# Fitting a Nanobody to an Acidic Helix and a Greasy Strand

The target is the DNA mismatch repair protein MutS from bacteria, a family best known for recognizing mispaired DNA bases; the sequence here may be only one domain of it. The binder is a nanobody, a single antibody domain that grips its target mainly through three loops, CDR1 to CDR3.

Target sequence: MNDRDFEPANPPEEEESLSEPIELPLEDVLDLHAFSPKEVRDLVEDYLQQAYEAGFTQVRIIHGKGKGVQRAMVHAVLAKSPYVRAVETAPVDWGGWGATVVYLKGRGEEK

Starting nanobody: QVQLVESGGGLVQPGRSLRLSCAASGYDVDDKLVAWYRQAPGKQRELVASIGKSRIIFYADSVKGRFTISRDNGKNTVYLQMNSLKPEDTAVYYCNVGIGKYWGQGTQVTVSS

Structure prediction before any mutation:
């Protein structure tokens, strides 16, 4: 796939600037502020899998307080995730309602 | 059933490039997380790069700037472009989907002068 200069006439795809890959460090925190709600489900799913494979046992997802749309989507993903052992709202000084602490299953425990 | 077939490995001199492919069948990788791992003799398997449903890509620090993971929609194939290869990159490279559930048989990459 080339980085294309010409524009399609019909707008089902405006993903060249918004869909370009973003390289993130694999850390025990994921900050969702730069991402649209449409991306959140897939992003959190990808992150949880990689954090689990990396051996993290506790991570924090920062989704913000806003209308709660990102928070609700994050919690929906967490509830269905095979990697998640437990979920808590972050302590106030860690973001409170604007962040969620996730306890992951250990590699080799999830079976 | 799921099959993953890695290809593109070989013996190359330091500084050269290789492109690995992971062709999948029985599993749609376009909307799934696919990872490349490598394992050198006597060492633990380590993550090299991953690409998933989101636009987020993770790379190991040791390969950042040299390796590029990509996906070809419509071919159900994920690639690892490996540039500026070093002897330390010598390993069997595996692709993986399904939380370590499905692995290919691996392709050997040997970087030696």
């Amino acid at each position: 796939m080339n980085d294309r200069d010409f524009e399609p006439a019909n707008p089902p795809e405006e993903e060249e600037s918004l869909s370009e890959p973003i390289e993130l460090p694999l850390e025990d925190v994921l900050d969702l502020h730069a991402f649209s709600p449409k991306e959140v489900r897939d992003l959190v799913e990808d992150y949880l899998q990689q954090a689990y494979e990396a051996g993290f046992t506790q991570v924090r997802i920062i989704h913000g307080k806003g209308k709660g749309v990102q928070r609700a989507m994050v919690h929906a993903v967490l509830a269905k995730s095979p990697y998640v052992r437990a979920v808590e709202t972050a302590p106030v000084d860690w973001g409170g309602w604007g962040a969620t602490v996730v306890y992951l299953k250990g590699r080799g425990e999830e079976k | 059933q799921v099959q993953l077939v890695e290809s593109g490995g070989g013996l190359v001199q330091p500084g050269r490039s290789l492109r690995l492919s992971c062709a999948a069948s029985g599993y749609d990788v376009d909307d799934k997380l696919v990872a490349w791992y490598r394992q050198a003799p006597g060492k633990q398997r380590e993550l090299v790069a991953s690409i998933g449903k989101s636009r987020i890509i993770f790379y190991a620090d040791s390969v950042k700037g040299r390796f590029t993971i990509s996906r070809d929609n419509g071919k159900n194939t994920v690639y690892l472009q490996m540039n500026s290869l070093k002897p330390e990159d010598t390993a069997v490279y595996y692709c993986n989907v399904g939380i370590g559930k499905y692995w290919g048989q691996g392709t050997q990459v040997t970087v030696s002068s």

Residues are numbered sequentially along each chain, not by an antibody scheme. Structures and binding effects alike are computed here, not measured.

The site poses a mixed chemical problem. One side is a helix bearing acidic and polar residues, including Asp42, Glu45, Asp46, Gln49 and Gln50. Beside it runs a strand with greasy Ile22 and Leu24, interrupted by acidic Glu23. A binder must satisfy charge and polarity on one side and cover hydrophobic surface on the other. In the starting model, CDR2 does most of this work, with Leu33 of CDR1 and Ile99 of CDR3 resting against the helix.

Each variant below is compared with the baseline, the best design so far. Substitutions predicted to improve binding join the baseline; all others are dropped.

## Serine in place of Gly52

Gly52 sits in CDR2, where it only grazes the target's Asp46. Serine adds a small polar side chain. The variant is predicted to impair binding, and the model no longer settles on a reliable arrangement. The contacts don't explain why; perhaps there is little room for even a small side chain.

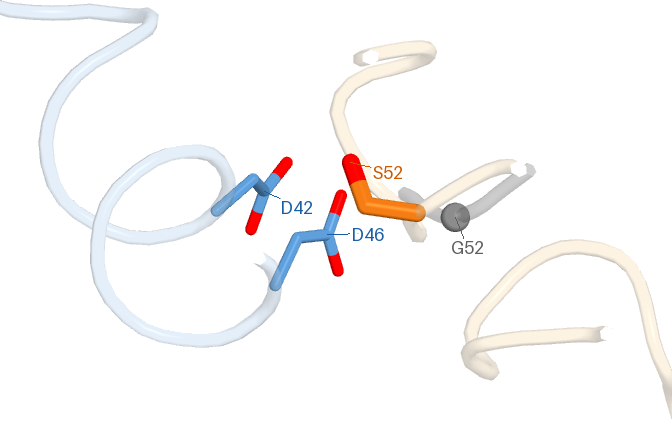
Serine in place of Gly52, laid onto the earlier pose near target residues Asp42 and Asp46, with the old side chain gray, the new one orange and the target's residues blue. These views use one predicted model apiece and draw its polar contacts as dashes; some don't hold up in repeat predictions, and the text doesn't count them.

## Glycine in place of Arg55

Arg55, also in CDR2, forms a salt bridge with the target's Glu39, lies against Ile22 and shares a backbone-to-backbone hydrogen bond with Ile22. Glycine removes the whole side chain. This substitution is computed to be unfavorable, and its binding pose is uncertain. Losing the positive charge that pairs with Glu39 is a likely reason.

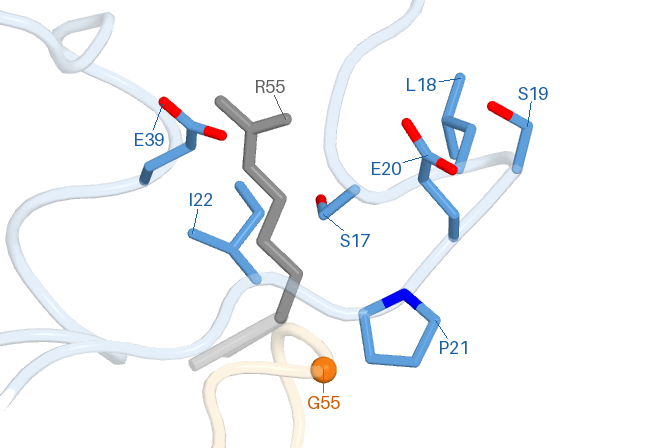
Glycine in place of Arg55, near target residues Pro21, Ile22 and Glu39.

## Histidine in place of Ser54, with leucine in place of Phe58

Two CDR2 substitutions arrive together. Ser54 touches the target's Asp42 and Leu43 and hydrogen-bonds to Asp46. Phe58 covers Leu24, Pro25, Leu26, Tyr47 and Gln50.

Together they are predicted to improve binding, and both join the baseline. The pose shifts. His54 now hydrogen-bonds to the target's Asp42 and Glu45, while Leu58 keeps Leu24, Leu26 and Gln50 but gives up Pro25 and Tyr47. Elsewhere, the binder's Tyr37 gains a hydrogen bond to the backbone of Glu53, and Arg55 lets go of Ile22. Histidine's polar ring plausibly suits the acidic helix, but the pair cannot be separated, so neither substitution earns the credit alone.

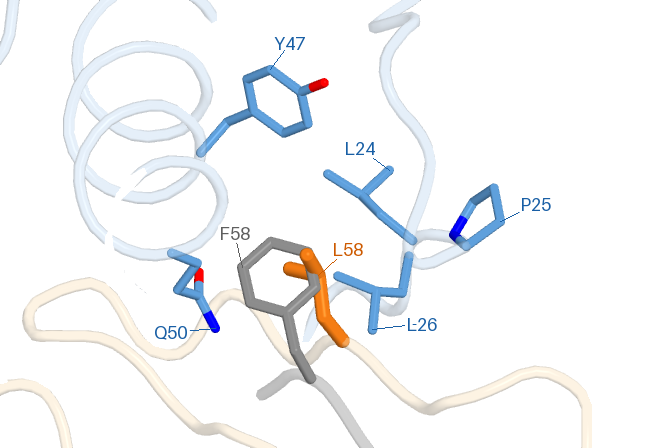
Leucine in place of Phe58, near target residues Leu24, Pro25, Leu26, Tyr47 and Gln50.

## Valine in place of Leu33

In the new baseline, Leu33 of CDR1 rests on the target's Gln49, Gln50 and Glu53. Valine is also greasy, but shorter. The exchange is predicted to be tolerated, with no clear change in binding, and leucine stays. Valine still meets Gln49 and Gln50 but no longer reaches Glu53, as its smaller size would suggest.

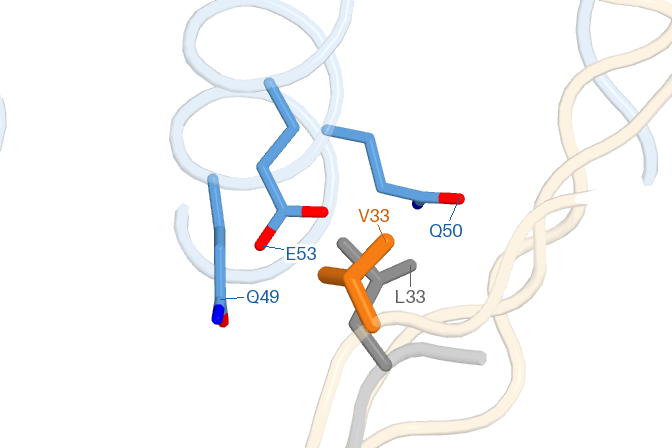
Valine in place of Leu33, near target residues Gln49, Gln50 and Glu53.

## Phenylalanine in place of Tyr59

Tyr59 closes the CDR2 stretch, lying against the target's Glu23 while its backbone pairs with that of Leu26. Phenylalanine keeps the aromatic ring and drops only the hydroxyl.

The gain is large: this variant is computed to be strongly favorable, and Phe59 enters the baseline. The ring still covers Glu23, and the backbone now pairs with Leu24 as well as Leu26. Shedding a polar group that had no hydrogen bond to the target may help, though so small a change in contacts doesn't fully account for the size of the effect.

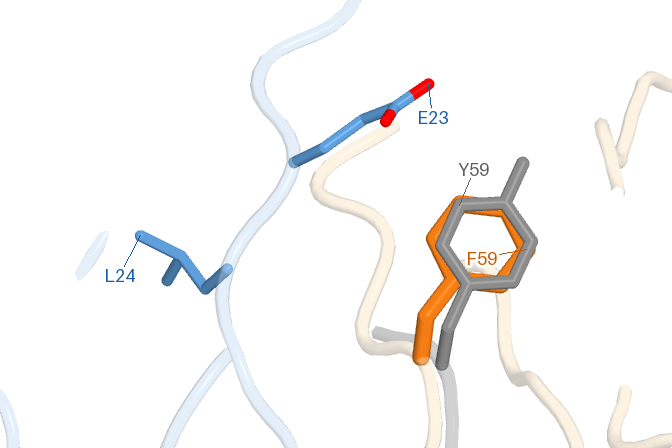
Phenylalanine in place of Tyr59, near target residues Glu23 and Leu24.

## Arginine in place of His54

His54 hydrogen-bonds to the target's Asp42 and Glu45, and its backbone bonds to Asp46. Arginine brings a full positive charge to this acidic patch, which sounds promising.

Even so, it is predicted to impair binding, and histidine remains. Arg54 does form a salt bridge with Asp42, and the backbone bond to Asp46 survives, but the hydrogen bond to Glu45 is gone. One inference is that a single strong pairing doesn't repay the loss of a polar contact shared between two acids.

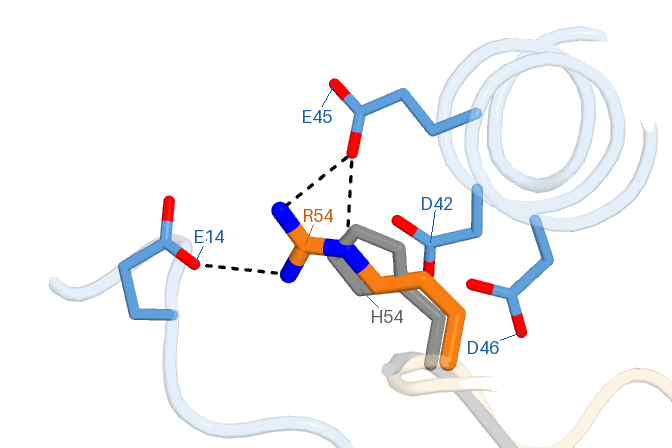
Arginine in place of His54, near target residues Asp42, Glu45 and Asp46.

## Alanine in place of Ile99

Ile99 is the main CDR3 contact, set against the target's Gln49, Tyr52, Glu53 and Tyr83. Alanine trims it to a stub. Binding is predicted to hold about level, so the substitution is tolerated but not adopted. Ala99 only brushes Glu53, and Tyr37 also loses its packing there. Those losses would suggest a penalty; the contacts don't show what offsets them.

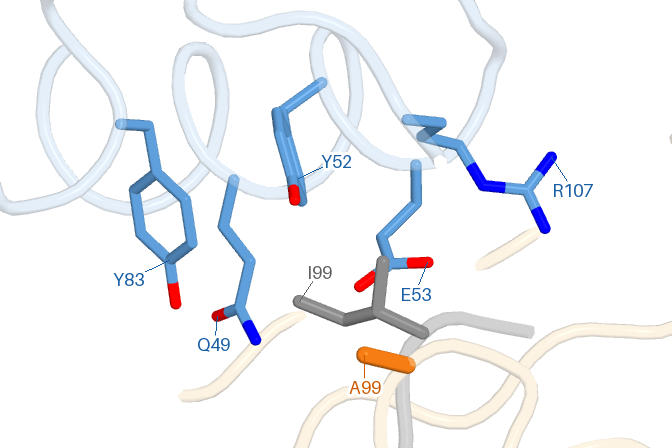
Alanine in place of Ile99, near target residues Gln49, Tyr52, Glu53 and Tyr83.

## Glycine in place of Leu33

Leu33 still lies on the target's Gln49, Gln50 and Glu53. Where valine shortened the side chain, glycine deletes it. This version is computed to be unfavorable, and the baseline keeps leucine. Only a faint touch on Gln49 is left, and Tyr37 loses its contacts with Glu53. The likely reason is simple: without a side chain, nothing covers this part of the helix.

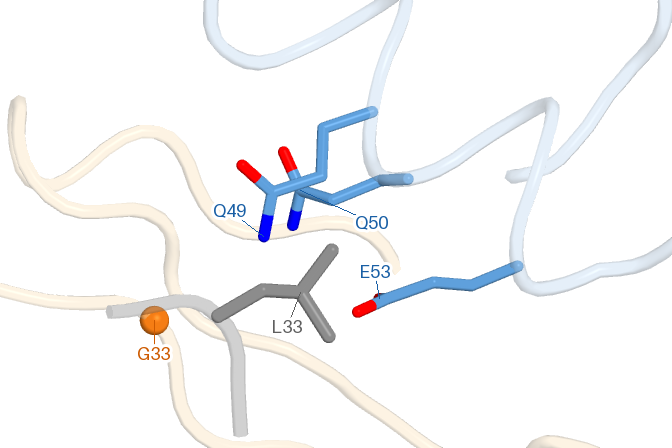
Glycine in place of Leu33, near target residues Gln49, Gln50 and Glu53.

## Glycine in place of Arg55, on the new baseline

The same exchange returns in a different setting. Since the pose shifted, Arg55 has only a backbone hydrogen bond to the target's Asp46; its side chain has no listed contact.

This time glycine is predicted to be advantageous, and it joins the baseline. Gly55 keeps the backbone bond to Asp46. A plausible reading is that the arginine side chain had become dispensable, so removing it costs no direct contact. Why binding should improve, rather than merely hold, is less clear.

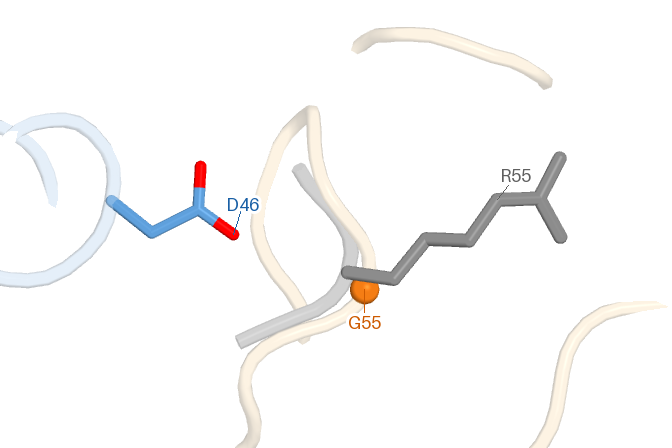
Glycine in place of Arg55 on the newer baseline, near target residue Asp46.

## Methionine in place of Leu33

Leu33 is tested once more, against a longer and more flexible greasy side chain. Its partners are still the target's Gln49, Gln50 and Glu53. Methionine is predicted to be neutral, so leucine stays. Met33 touches the same three residues, which fits the lack of change: similar size and similar polarity do a similar job.

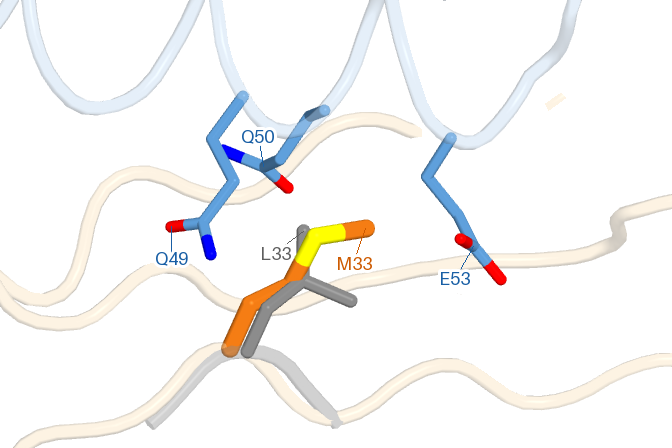
Methionine in place of Leu33, near target residues Gln49, Gln50 and Glu53.

## Phenylalanine in place of Asp31, with lysine in place of Ile56

Asp31, in CDR1, has no steady contact with the target. Ile56, in CDR2, is buried against Ile22, Leu24, Leu43 and Asp46, and its backbone bonds to Asp46 and Gln50.

The pair is predicted to be severely damaging, with no dependable pose, and neither substitution is kept. A charged lysine among greasy target residues is a likely culprit, despite Asp46 nearby, but no variant tests either substitution alone.

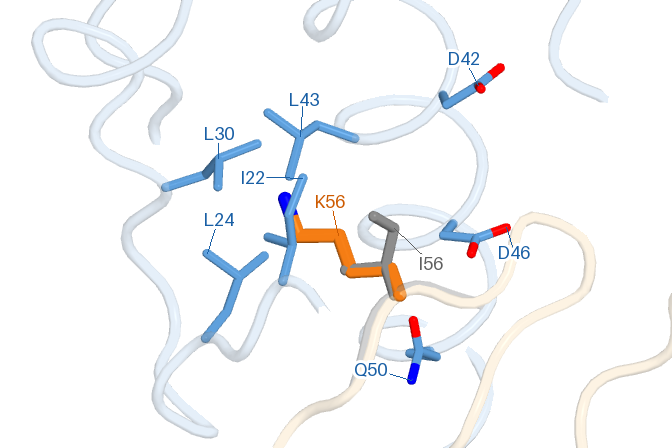
Lysine in place of Ile56, laid onto the earlier pose near target residues Ile22, Leu24, Leu43 and Asp46.

## Arginine in place of His54, with tyrosine in place of Gly55

His54 holds the target's Asp42 and Glu45, while Gly55 offers just its backbone to Asp46. Here both are replaced by larger side chains.

The outcome is a steep predicted loss, and the baseline is unchanged. Arg54 again forms a salt bridge with Asp42 without bonding to Glu45. Tyr55 reaches Pro21 and pairs with the backbone of Ile22, yet these new contacts don't rescue the design. Arginine was already unfavorable alone in an earlier baseline; how much tyrosine adds to the damage is unresolved.

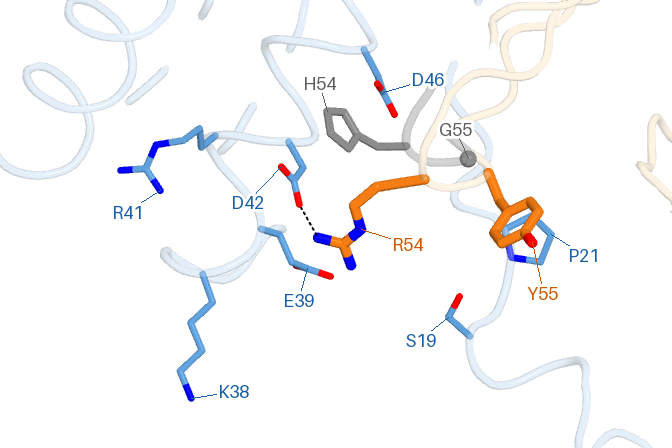
Arginine in place of His54 and tyrosine in place of Gly55, near target residues Pro21, Glu39, Asp42 and Asp46.

## Leucine in place of Ile56

Ile56 lies among the target's Ile22, Leu24, Leu43 and Asp46. Leucine has the same size and greasiness, but a different branching pattern. It is predicted to improve binding, and becomes part of the baseline. Leu56 keeps every earlier contact and adds Tyr47. The altered shape probably lets it cover slightly more of the surface.

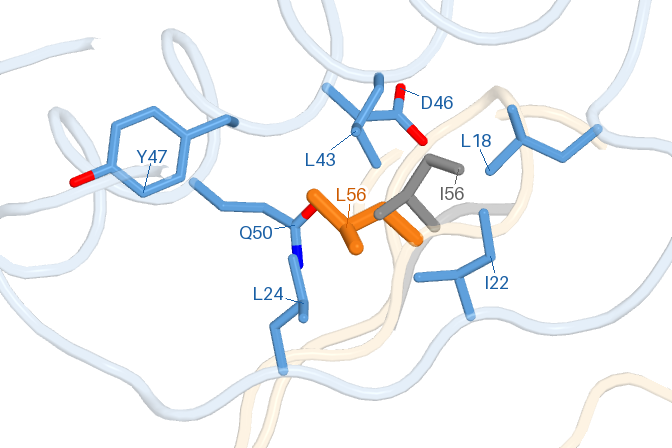
Leucine in place of Ile56, near target residues Ile22, Leu24, Leu43, Asp46 and Tyr47.

## Glutamate in place of Phe59

Phe59 covers the target's Glu23, and its backbone pairs with Leu24 and Leu26. Glutamate swaps the aromatic ring for a negative charge. Binding is predicted to suffer badly, the pose becomes unreliable, and Phe59 stays. Repulsion between two negative charges, Glu59 and the target's Glu23, is the likely reason, alongside the loss of the ring.

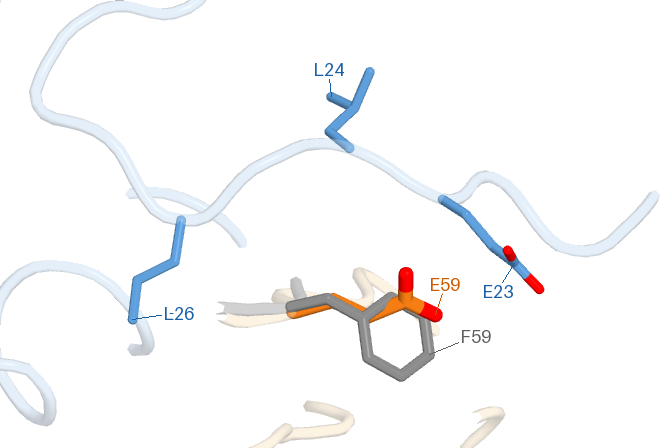
Glutamate in place of Phe59, laid onto the earlier pose near target residues Glu23, Leu24 and Leu26.

## Tyrosine in place of Leu33

Tyrosine now offers Leu33's position a large aromatic side chain with a polar tip. The contacts at stake are again the target's Gln49, Gln50 and Glu53. The variant is computed to be roughly neutral, and the baseline stands. Tyr33 keeps all three partners, but Tyr37 loses Glu53 and Ile99 loses Tyr52. Retained and lost contacts may simply balance.

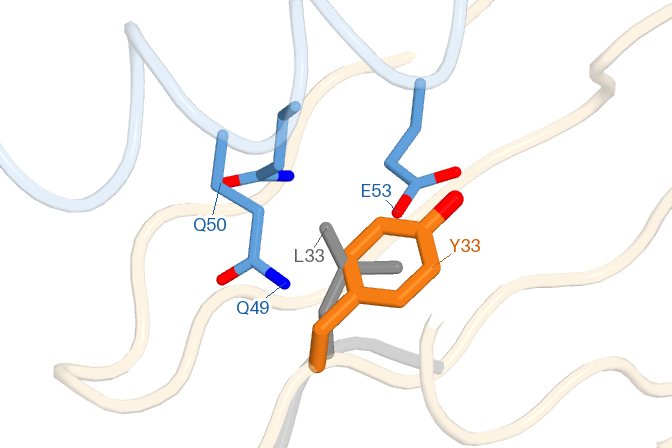
Tyrosine in place of Leu33, near target residues Gln49, Gln50 and Glu53.

## Asparagine in place of Ala35

Ala35, at the end of CDR1, scarcely meets the target's Glu53. Asparagine is larger and able to hydrogen-bond. It is nonetheless predicted to impair binding, so alanine remains. Asn35 does gain a hydrogen bond to Glu53, but Tyr37 loses both its hydrogen bond and its packing there. The new polar contact seems to replace a better one rather than add to it.

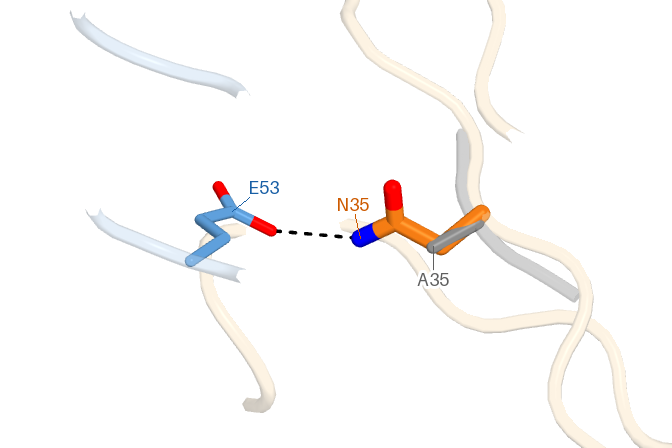
Asparagine in place of Ala35, near target residue Glu53.

## Arginine in place of Ser50

Ser50 begins the CDR2 contacts, hydrogen-bonding to the target's Gln50 through both backbone and side chain. Arginine is far bulkier and positively charged. It is computed to be highly unfavorable, with no trustworthy pose, and serine is retained. Arginine's size is the probable problem where a small residue sits close to the helix.

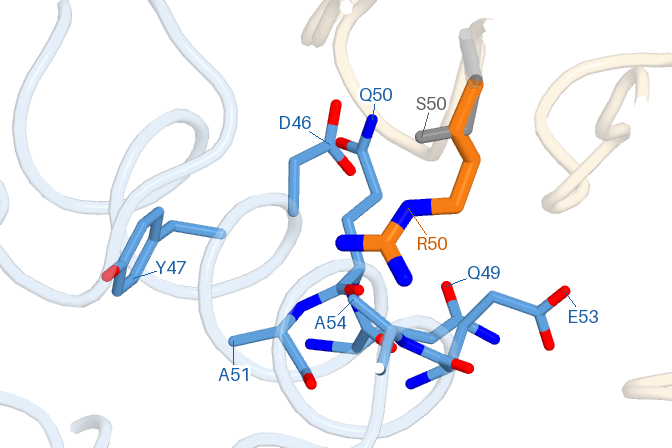
Arginine in place of Ser50, laid onto the earlier pose near target residues Asp46, Gln49, Gln50 and Glu53.

## The final design

The best design carries His54, Gly55, Leu56, Leu58 and Phe59, and is predicted to bind far better than the starting nanobody.

Final nanobody: QVQLVESGGGLVQPGRSLRLSCAASGYDVDDKLVAWYRQAPGKQRELVASIGKHGLILFADSVKGRFTISRDNGKNTVYLQMNSLKPEDTAVYYCNVGIGKYWGQGTQVTVSS

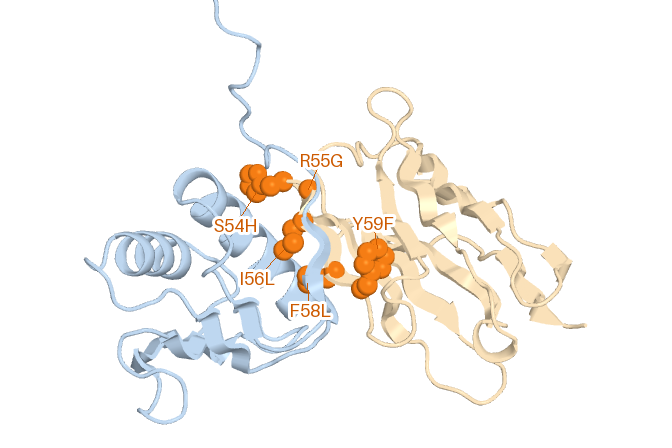
The whole final complex, with the target pale blue, the binder pale orange and the side chains that differ from the start shown as orange spheres.

## What this target wants from a binder

The predictions favor a CDR2 that meets both characters of the site. Toward the strand, binder position 56 favors a greasy side chain, with leucine ahead of isoleucine; lysine looks unsuitable, though it was tested only alongside another substitution. Position 59 favors an uncharged aromatic, with phenylalanine well ahead of tyrosine and glutamate strongly disfavored beside the target's Glu23. Leucine at position 58 belongs to a favorable pair, so its own value remains open.

Toward the acidic helix, position 54 favors histidine over arginine: more positive charge is not automatically better. Histidine's advantage over the original serine is less certain, because it arrived with Leu58. Position 50 favors small serine over bulky arginine, and position 52 favors glycine over serine.

Position 33 needs a side chain but is not fussy about which: leucine, valine, methionine and tyrosine come out about equal, while glycine is worse. Position 99 tolerates trimming to alanine, so its many contacts overstate its predicted importance. At position 35, alanine is favored over asparagine, whose new bond comes at the expense of Tyr37.

Position 55 carries the broadest lesson. Glycine is unfavorable there in the starting pose but favorable after the pose shifts, so a substitution is best judged in the context of the current design. A new contact, likewise, is worth only what it adds after the losses around it are counted.